A tryptophan on one helix of bacterial D-aminoacyl-tRNA deacylase marks the site addressed here, alongside a β-strand available for backbone pairing. The binder is a 65-residue miniprotein. All structures and outcomes are computed predictions, and none is measured.

Target: MRTLVQRVTQAAVTVDSRTVGSIERGLLVFVGVGREDTVDEAEWLAKRVAGLRVFETPDGKMNLSVNEVGGSVLAVPQFTLYGECRKGMRPDFINAAPPDAARPVFDAFVDALRREKATVATGAFREHMHVTLVNDGPVTLWIERAHAASGAQAPVGVQ

Starting binder: SNEIIVIIREYEDGRVEAEVFILPDGARFLSVEVIDRGNIYVVIRYELDGKTKTLTITIPRRDSQ

Structure prediction before any mutation:
Amino acid sequence: MRTLVQRVTQAAVTVDSRTVGSIERGLLVFVGVGREDTVDEAEWLAKRVAGLRVFETPDGKMNLSVNEVGGSVLAVPQFTLYGECRKGMRPDFINAAPPDAARPVFDAFVDALRREKATVATGAFREHMHVTLVNDGPVTLWIERAHAASGAQAPVGVQ
Amino acid sequence: SNEIIVIIREYEDGRVEAEVFILPDGARFLSVEVIDRGNIYVVIRYELDGKTKTLTITIPRRDSQ
């Protein structure tokens, strides 16, 4: 399960010119659900996101969580976090869960954030969304729960 | 020009890996270290304007019930 986390001063999701979710200061979280992901991965990542210390104290150190600054989380379902382009210029998404499998896991992630006392707004599942944001920093983190089940595949990235 | 992008992967066996993807303009990467002492500390060192900078990202690692 994959999350792309951005520290924001504001973010919003619109569908057909309607705002479906918006926040001021907080975290914009794009959420990709993999084929092997369950509620357990969603709960695990939600705890990491809710407790993540990326908000600054007056001394400039990242010591505060989203809850400690009274911020909110905007969770946006995003299967394209499983996009792979290593085999050509056209991405494939073979490891992304299909929508019907992804929805309950995404919903579990949102529920788990709320159990961690986060104020949570959401995007729209299976909609063409326009996402607006102001990244505050910028600060961007890719946080992932990786399965070892395919064990032979080492992560391929910037070394 | 102050952009920082960090990749953090946690595996089911508890291993944590981190990579620095982007640093601020003019920065020179020195190191990234993952320290697991109840929390996960991702410690990034880089050189900017002739000075060593240290950035620490803290991720709580709780096995809550």

The binder's first strand pairs with target T140 through A146, while its fifth strand meets target R48, G51 and R53. Each candidate is made from, and compared with, the running best, initially the starting design. Substituted residues always belong to the binder, and their contact partners to the target.

## Candidate 1

I5->H + V6->Y alters the first strand, where I5 rests on target T140, and V6 touches L141 while pairing with T140 and W142. The candidate is predicted to bind far more weakly. No reliable pose emerges, perhaps because both β-branched residues help keep the strand extended.

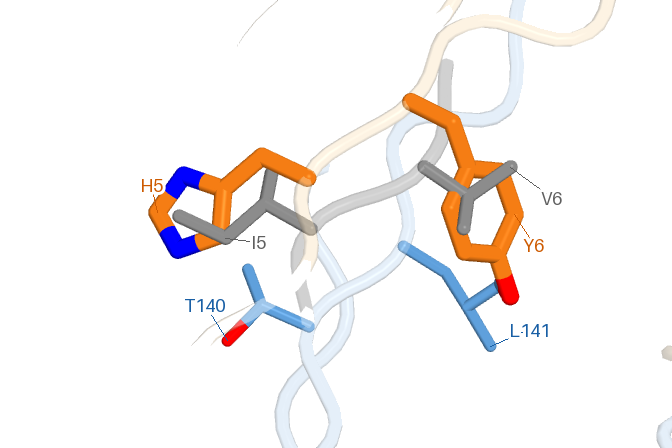
I5->H + V6->Y near target T140 and L141, with old side chains gray, new ones orange and target residues blue. Each close-up shows one of several predicted models, with close polar atoms joined by dashes; the discussion ignores those that don't recur across predictions.

## Candidate 2

V6->M + E12->W changes the same valine and a loop glutamate that contacts target R145, hydrogen-bonds to A146 and H147, and lies near the like-charged E41. The predicted effect is negative. The placement is uncertain, and either larger side chain could be responsible.

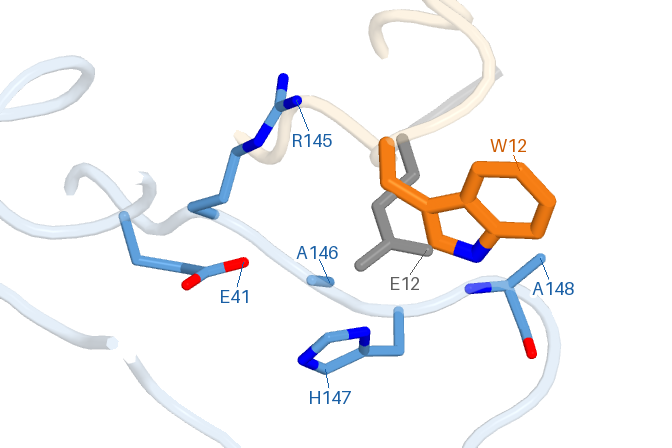
E12->W beside target E41, R145 and H147.

## Candidate 3

In N2->R + I8->F, N2 only grazes target G137 and P138, whereas I8 pairs with W142 and E144. The modelled interface deteriorates. With no dependable pose, crowding of the paired strands by phenylalanine is only a possibility.

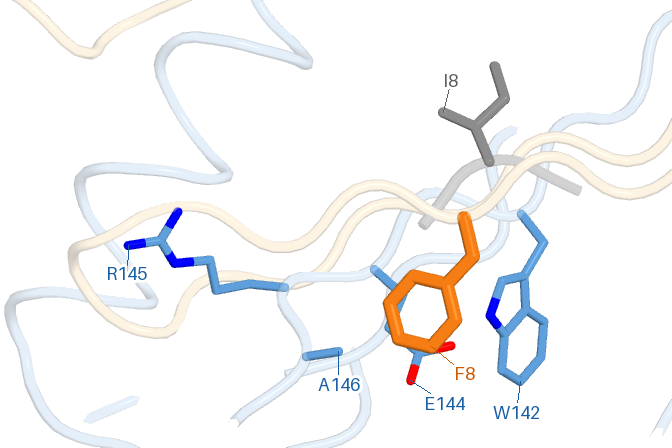
I8->F near target W142 and E144, overlaid on the earlier pose.

## Candidate 4

N2->D + P60->A changes that peripheral asparagine and a proline that lies against target G51 and hydrogen-bonds through its backbone to R48. The pair is predicted to be tolerated, with essentially no change, and is not kept. Alanine, which has the amide hydrogen proline lacks, forms a backbone bond with G51, and binder I59 reaches target L52. Loss of the R48 bond and of binder I4's bond to target T140 may offset these gains.

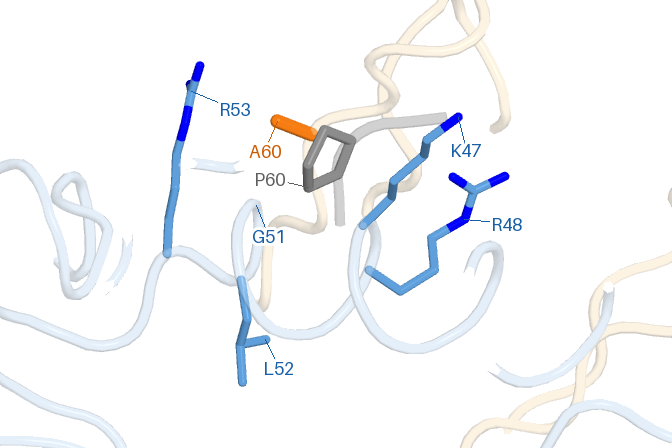
P60->A beside target R48, G51 and L52.

## Candidate 5

E10->Q + R62->Y replaces a glutamate that lies on target W44, salt-bridges R48 and pairs with E144 and A146, plus an arginine that brushes R48. The predicted effect is strongly negative, and no pose is trustworthy. Glutamine may give up the charge pairing without offering W44 more nonpolar surface.

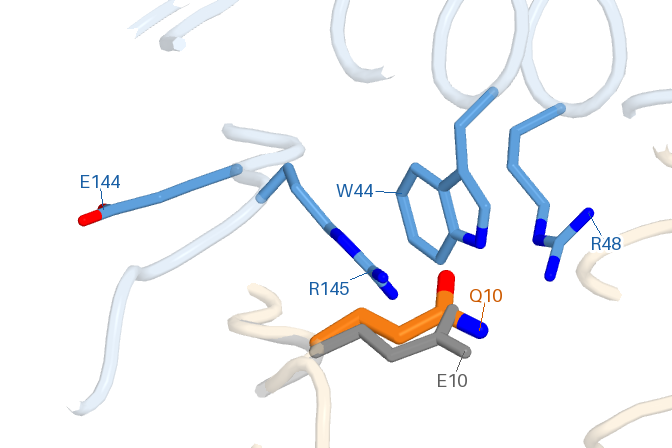
E10->Q near target W44 and R48, overlaid on the earlier pose.

## Candidate 6

E10->D + E12->H alters the glutamates contacting target W44 and H147, respectively. Binding is predicted to be much weaker. The binder cannot be placed reliably; aspartate may be too short to cover W44, although the histidine could also be at fault.

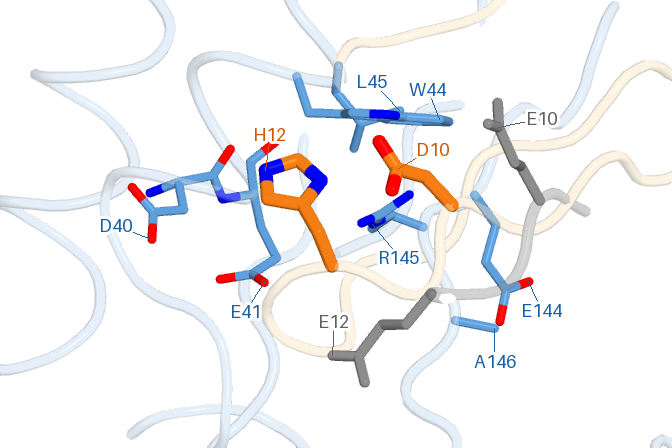
E10->D + E12->H near target E41, W44 and R145, overlaid on the earlier pose.

## Candidate 7

E10->Q + E19->S changes the partner of target W44 and R48 together with a second-strand residue lacking steady target contact. The modelled interface deteriorates sharply, leaving no credible pose. Two large losses now share Q10, which makes it the likelier cause.

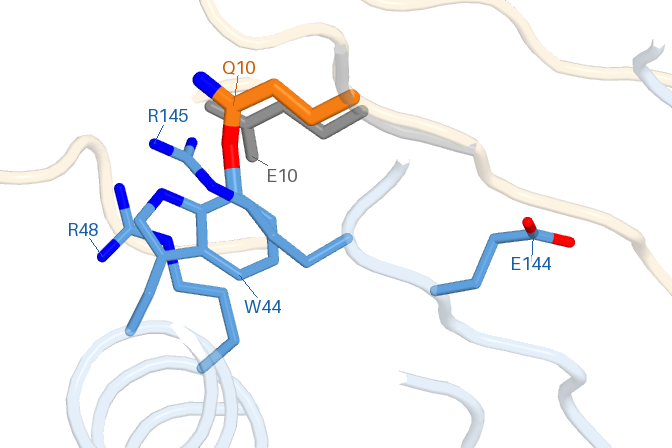
E10->Q beside target W44, R48 and R145.

## Candidate 8

V6->Y + P60->I replaces the residues resting on target L141 and G51. The pair is predicted to be severely damaging. No pose is well defined, but every enlargement of V6 has accompanied a loss, suggesting limited room beside L141.

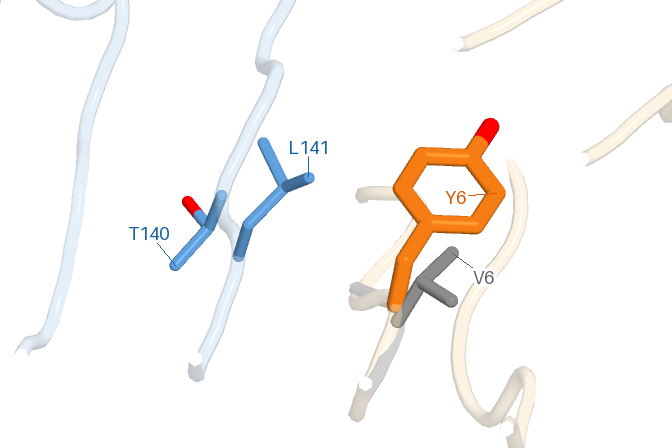
V6->Y beside target T140 and L141.

## Candidate 9

E12->F + P60->H puts aromatic rings at the contacts with target H147 and G51. This candidate is predicted to bind more weakly. Its placement is unresolved, and bulk at either position might obstruct the close approach of the backbones.

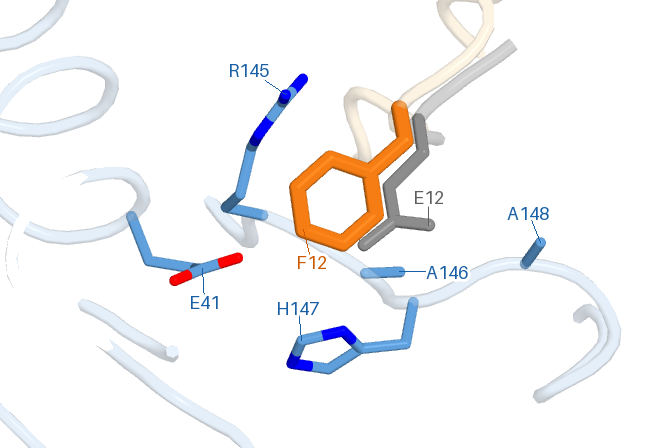
E12->F near target R145, A146 and H147.

## Candidate 10

I8->F + E12->Q changes residues whose backbones pair with target W142 and E144, and with A146, respectively. A large negative effect is predicted, with no convincing pose. F8 is suspect for a second time, but the glutamine's contribution cannot be separated.

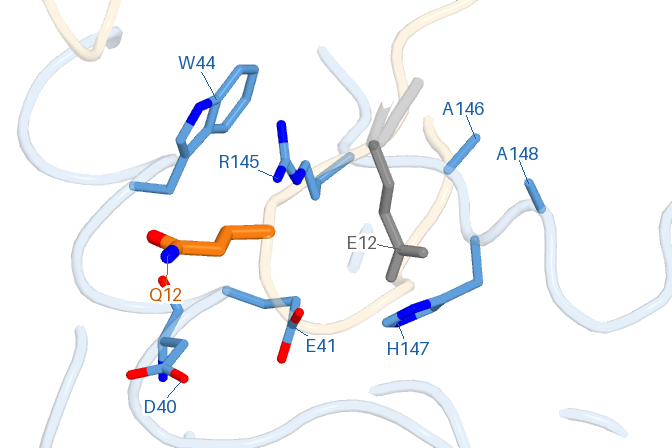
E12->Q near target E41, R145 and H147, overlaid on the earlier pose.

## Candidate 11

E12->D + P60->A shortens the acid beside target E41 and H147 and removes the proline ring over G51. The modelled interface improves, and this becomes the running best. D12 keeps the bonds to A146 and H147, gives up the R145 contact, adds a bond to the A148 backbone and no longer lies close to E41. A60 again bonds to G51 while binder I4 loses its bond. Since A60 accompanied no change in candidate 4, the better-placed carboxylate probably explains the gain.

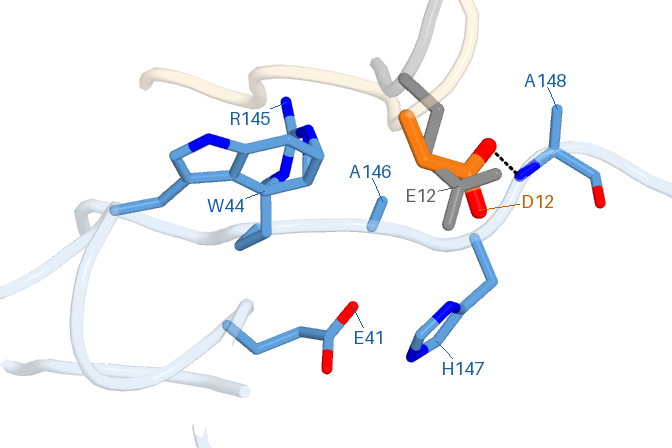
E12->D among target E41, R145, H147 and A148.

## Candidate 12

E10->L + R61->Q replaces a glutamate now salt-bridged to target R48 and R145, and an arginine pressed against the like-charged R48. The candidate is predicted to bind more tightly, and both substitutions are carried forward. L10 lies on W44 and preserves the strand pairing, while Q61 hydrogen-bonds to R48. Binder I4 regains its bond to target T140, and binder Y11 reaches target A148. Nonpolar packing and relief of repulsion may together outweigh the lost salt bridges.

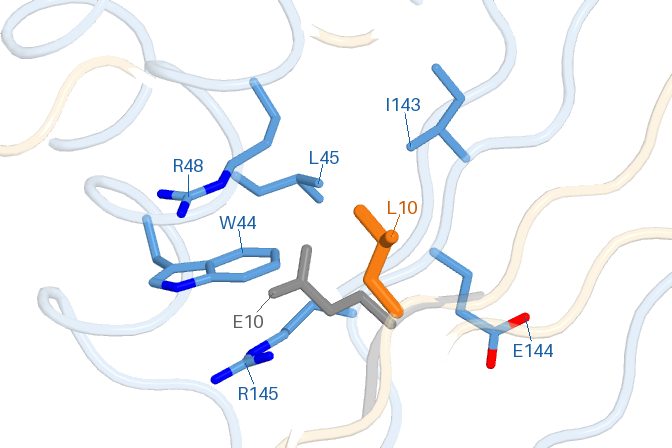
E10->L beside target W44, R48 and R145.

## Candidate 13

I8->W + D13->N changes the isoleucine paired with target W142 and E144 and an aspartate touching A148. The predicted effect is heavily negative. No firm pose is found, consistent with the earlier aromatic substitutions at position 8, though N13 may contribute.

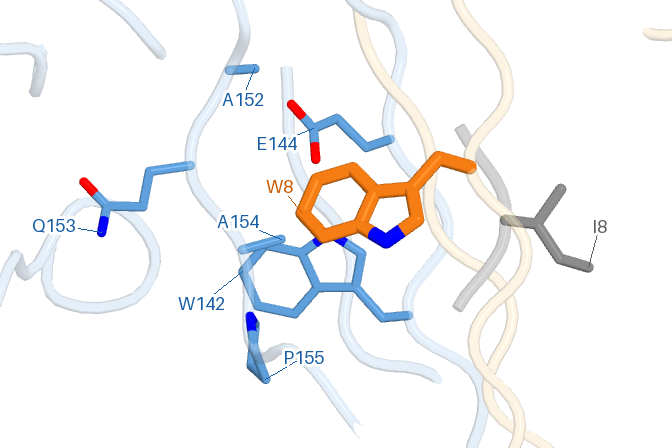
I8->W near target W142 and E144, overlaid on the earlier pose.

## Candidate 14

D12->P + F21->E replaces the aspartate bonded to target A146, H147 and A148, and a phenylalanine that skims G157. Much weaker binding is predicted. The binder adopts a different pose in which neither new residue steadily touches the target. Proline lacks both a carboxylate and an amide hydrogen, which plausibly undoes this end of the pairing.

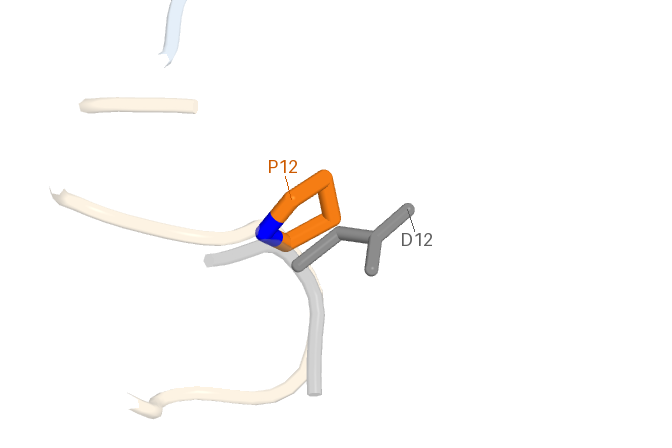
D12->P with the earlier binder overlaid on the new pose, and no target residue near enough to draw.

## Candidate 15

In I7->E + A18->P, I7 lies against target W142, while A18 makes no lasting target contact. The substitutions are predicted to be highly damaging, and the pose is indeterminate. Glutamate would put charge against an aromatic surface, and proline could disrupt the binder's second strand.

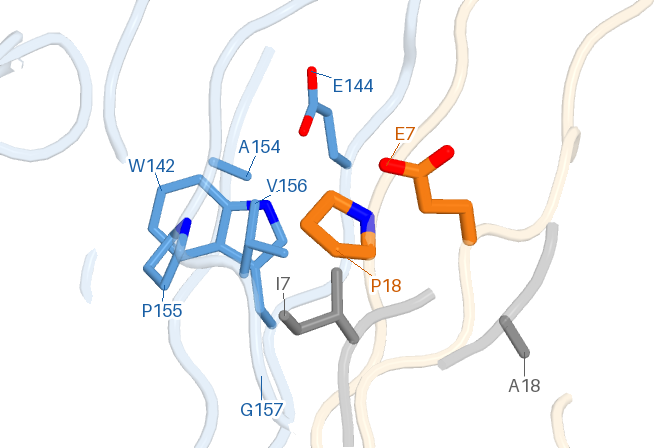
I7->E + A18->P near target W142 and E144, overlaid on the earlier pose.

## Candidate 16

A60->P + R62->Y restores proline where alanine bonds to target G51, and replaces an arginine now salt-bridged to E116. The pair is predicted to be advantageous and enters the running best. P60 contacts R48 and G51, and Y62 lies against K47 and R48. The ring probably suits the aliphatic stems of these basic residues, and proline may help position it. This also points to Q10 as the problem in candidate 5.

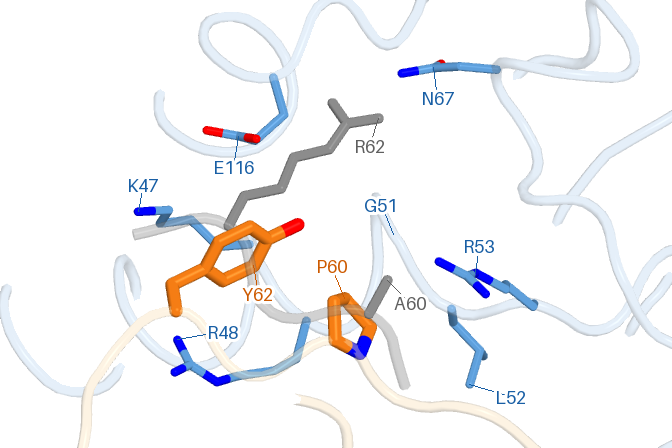
A60->P + R62->Y near target K47, R48, G51 and E116.

## Candidate 17

L10->V + D13->P alters the residues touching target W44 and A148. The modelled interface deteriorates greatly, with no secure pose. Valine may fall short of W44, or proline may distort the loop carrying binder D12.

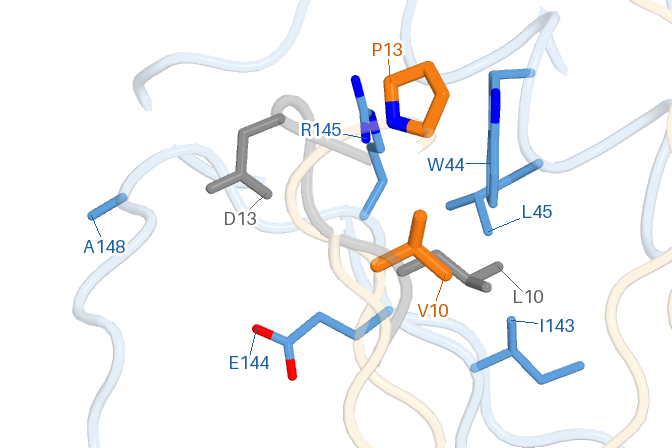
L10->V + D13->P near target W44 and A148, overlaid on the earlier pose.

## Candidate 18

D12->K + P60->A reverses the charge beside target H147 and A148 and replaces the proline on R48 and G51. The predicted effect is negative, so neither is kept. K12 salt-bridges E41 and A60 bonds to G51, but the pose shifts and the position 12 bonds to H147 and A148 disappear. Binder D13 and Y62 also lose their target contacts, and the new bonds apparently do not compensate.

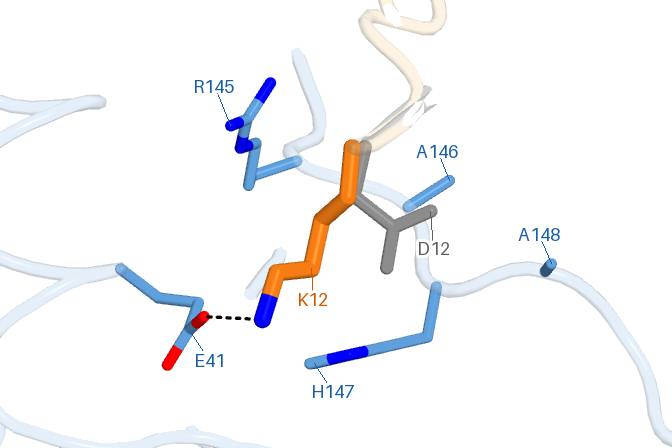
D12->K beside target E41, R145 and H147.

## What the predictions favor

The overall best is candidate 16, carrying E10->L + E12->D + R61->Q + R62->Y. It has a confidently modelled interface and is predicted to bind far more tightly than the start.

Final binder: SNEIIVIIRLYDDGRVEAEVFILPDGARFLSVEVIDRGNIYVVIRYELDGKTKTLTITIPQYDSQ

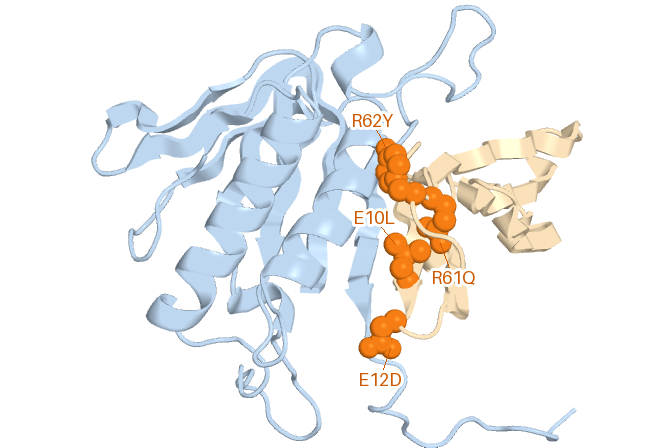
The final complex, with the target pale blue, the binder pale orange and side chains that differ from the start as orange spheres.

The predictions favor an unbroken binder strand paired with target T140 through A146, with β-branched nonpolar residues at binder positions 5 to 8. At its end, they favor leucine at binder position 10 against target W44, and aspartate at 12, bonding to target H147 and A148 while staying clear of E41. On the fifth strand, binder L55 and I57 cover target M62 and L141. Beyond them, binder P60, a neutral Q61 and an aromatic Y62 suit the target helix bearing K47, R48 and G51.

The models disfavor aromatic bulk at binder positions 6, 8 and 12, glutamine or shorter side chains at 10, lysine at 12, and new prolines in the second strand or at 12 and 13. Salt bridges alone are a poor guide, since some predicted gains give them up. Because all substitutions come in pairs, these individual preferences remain inferences.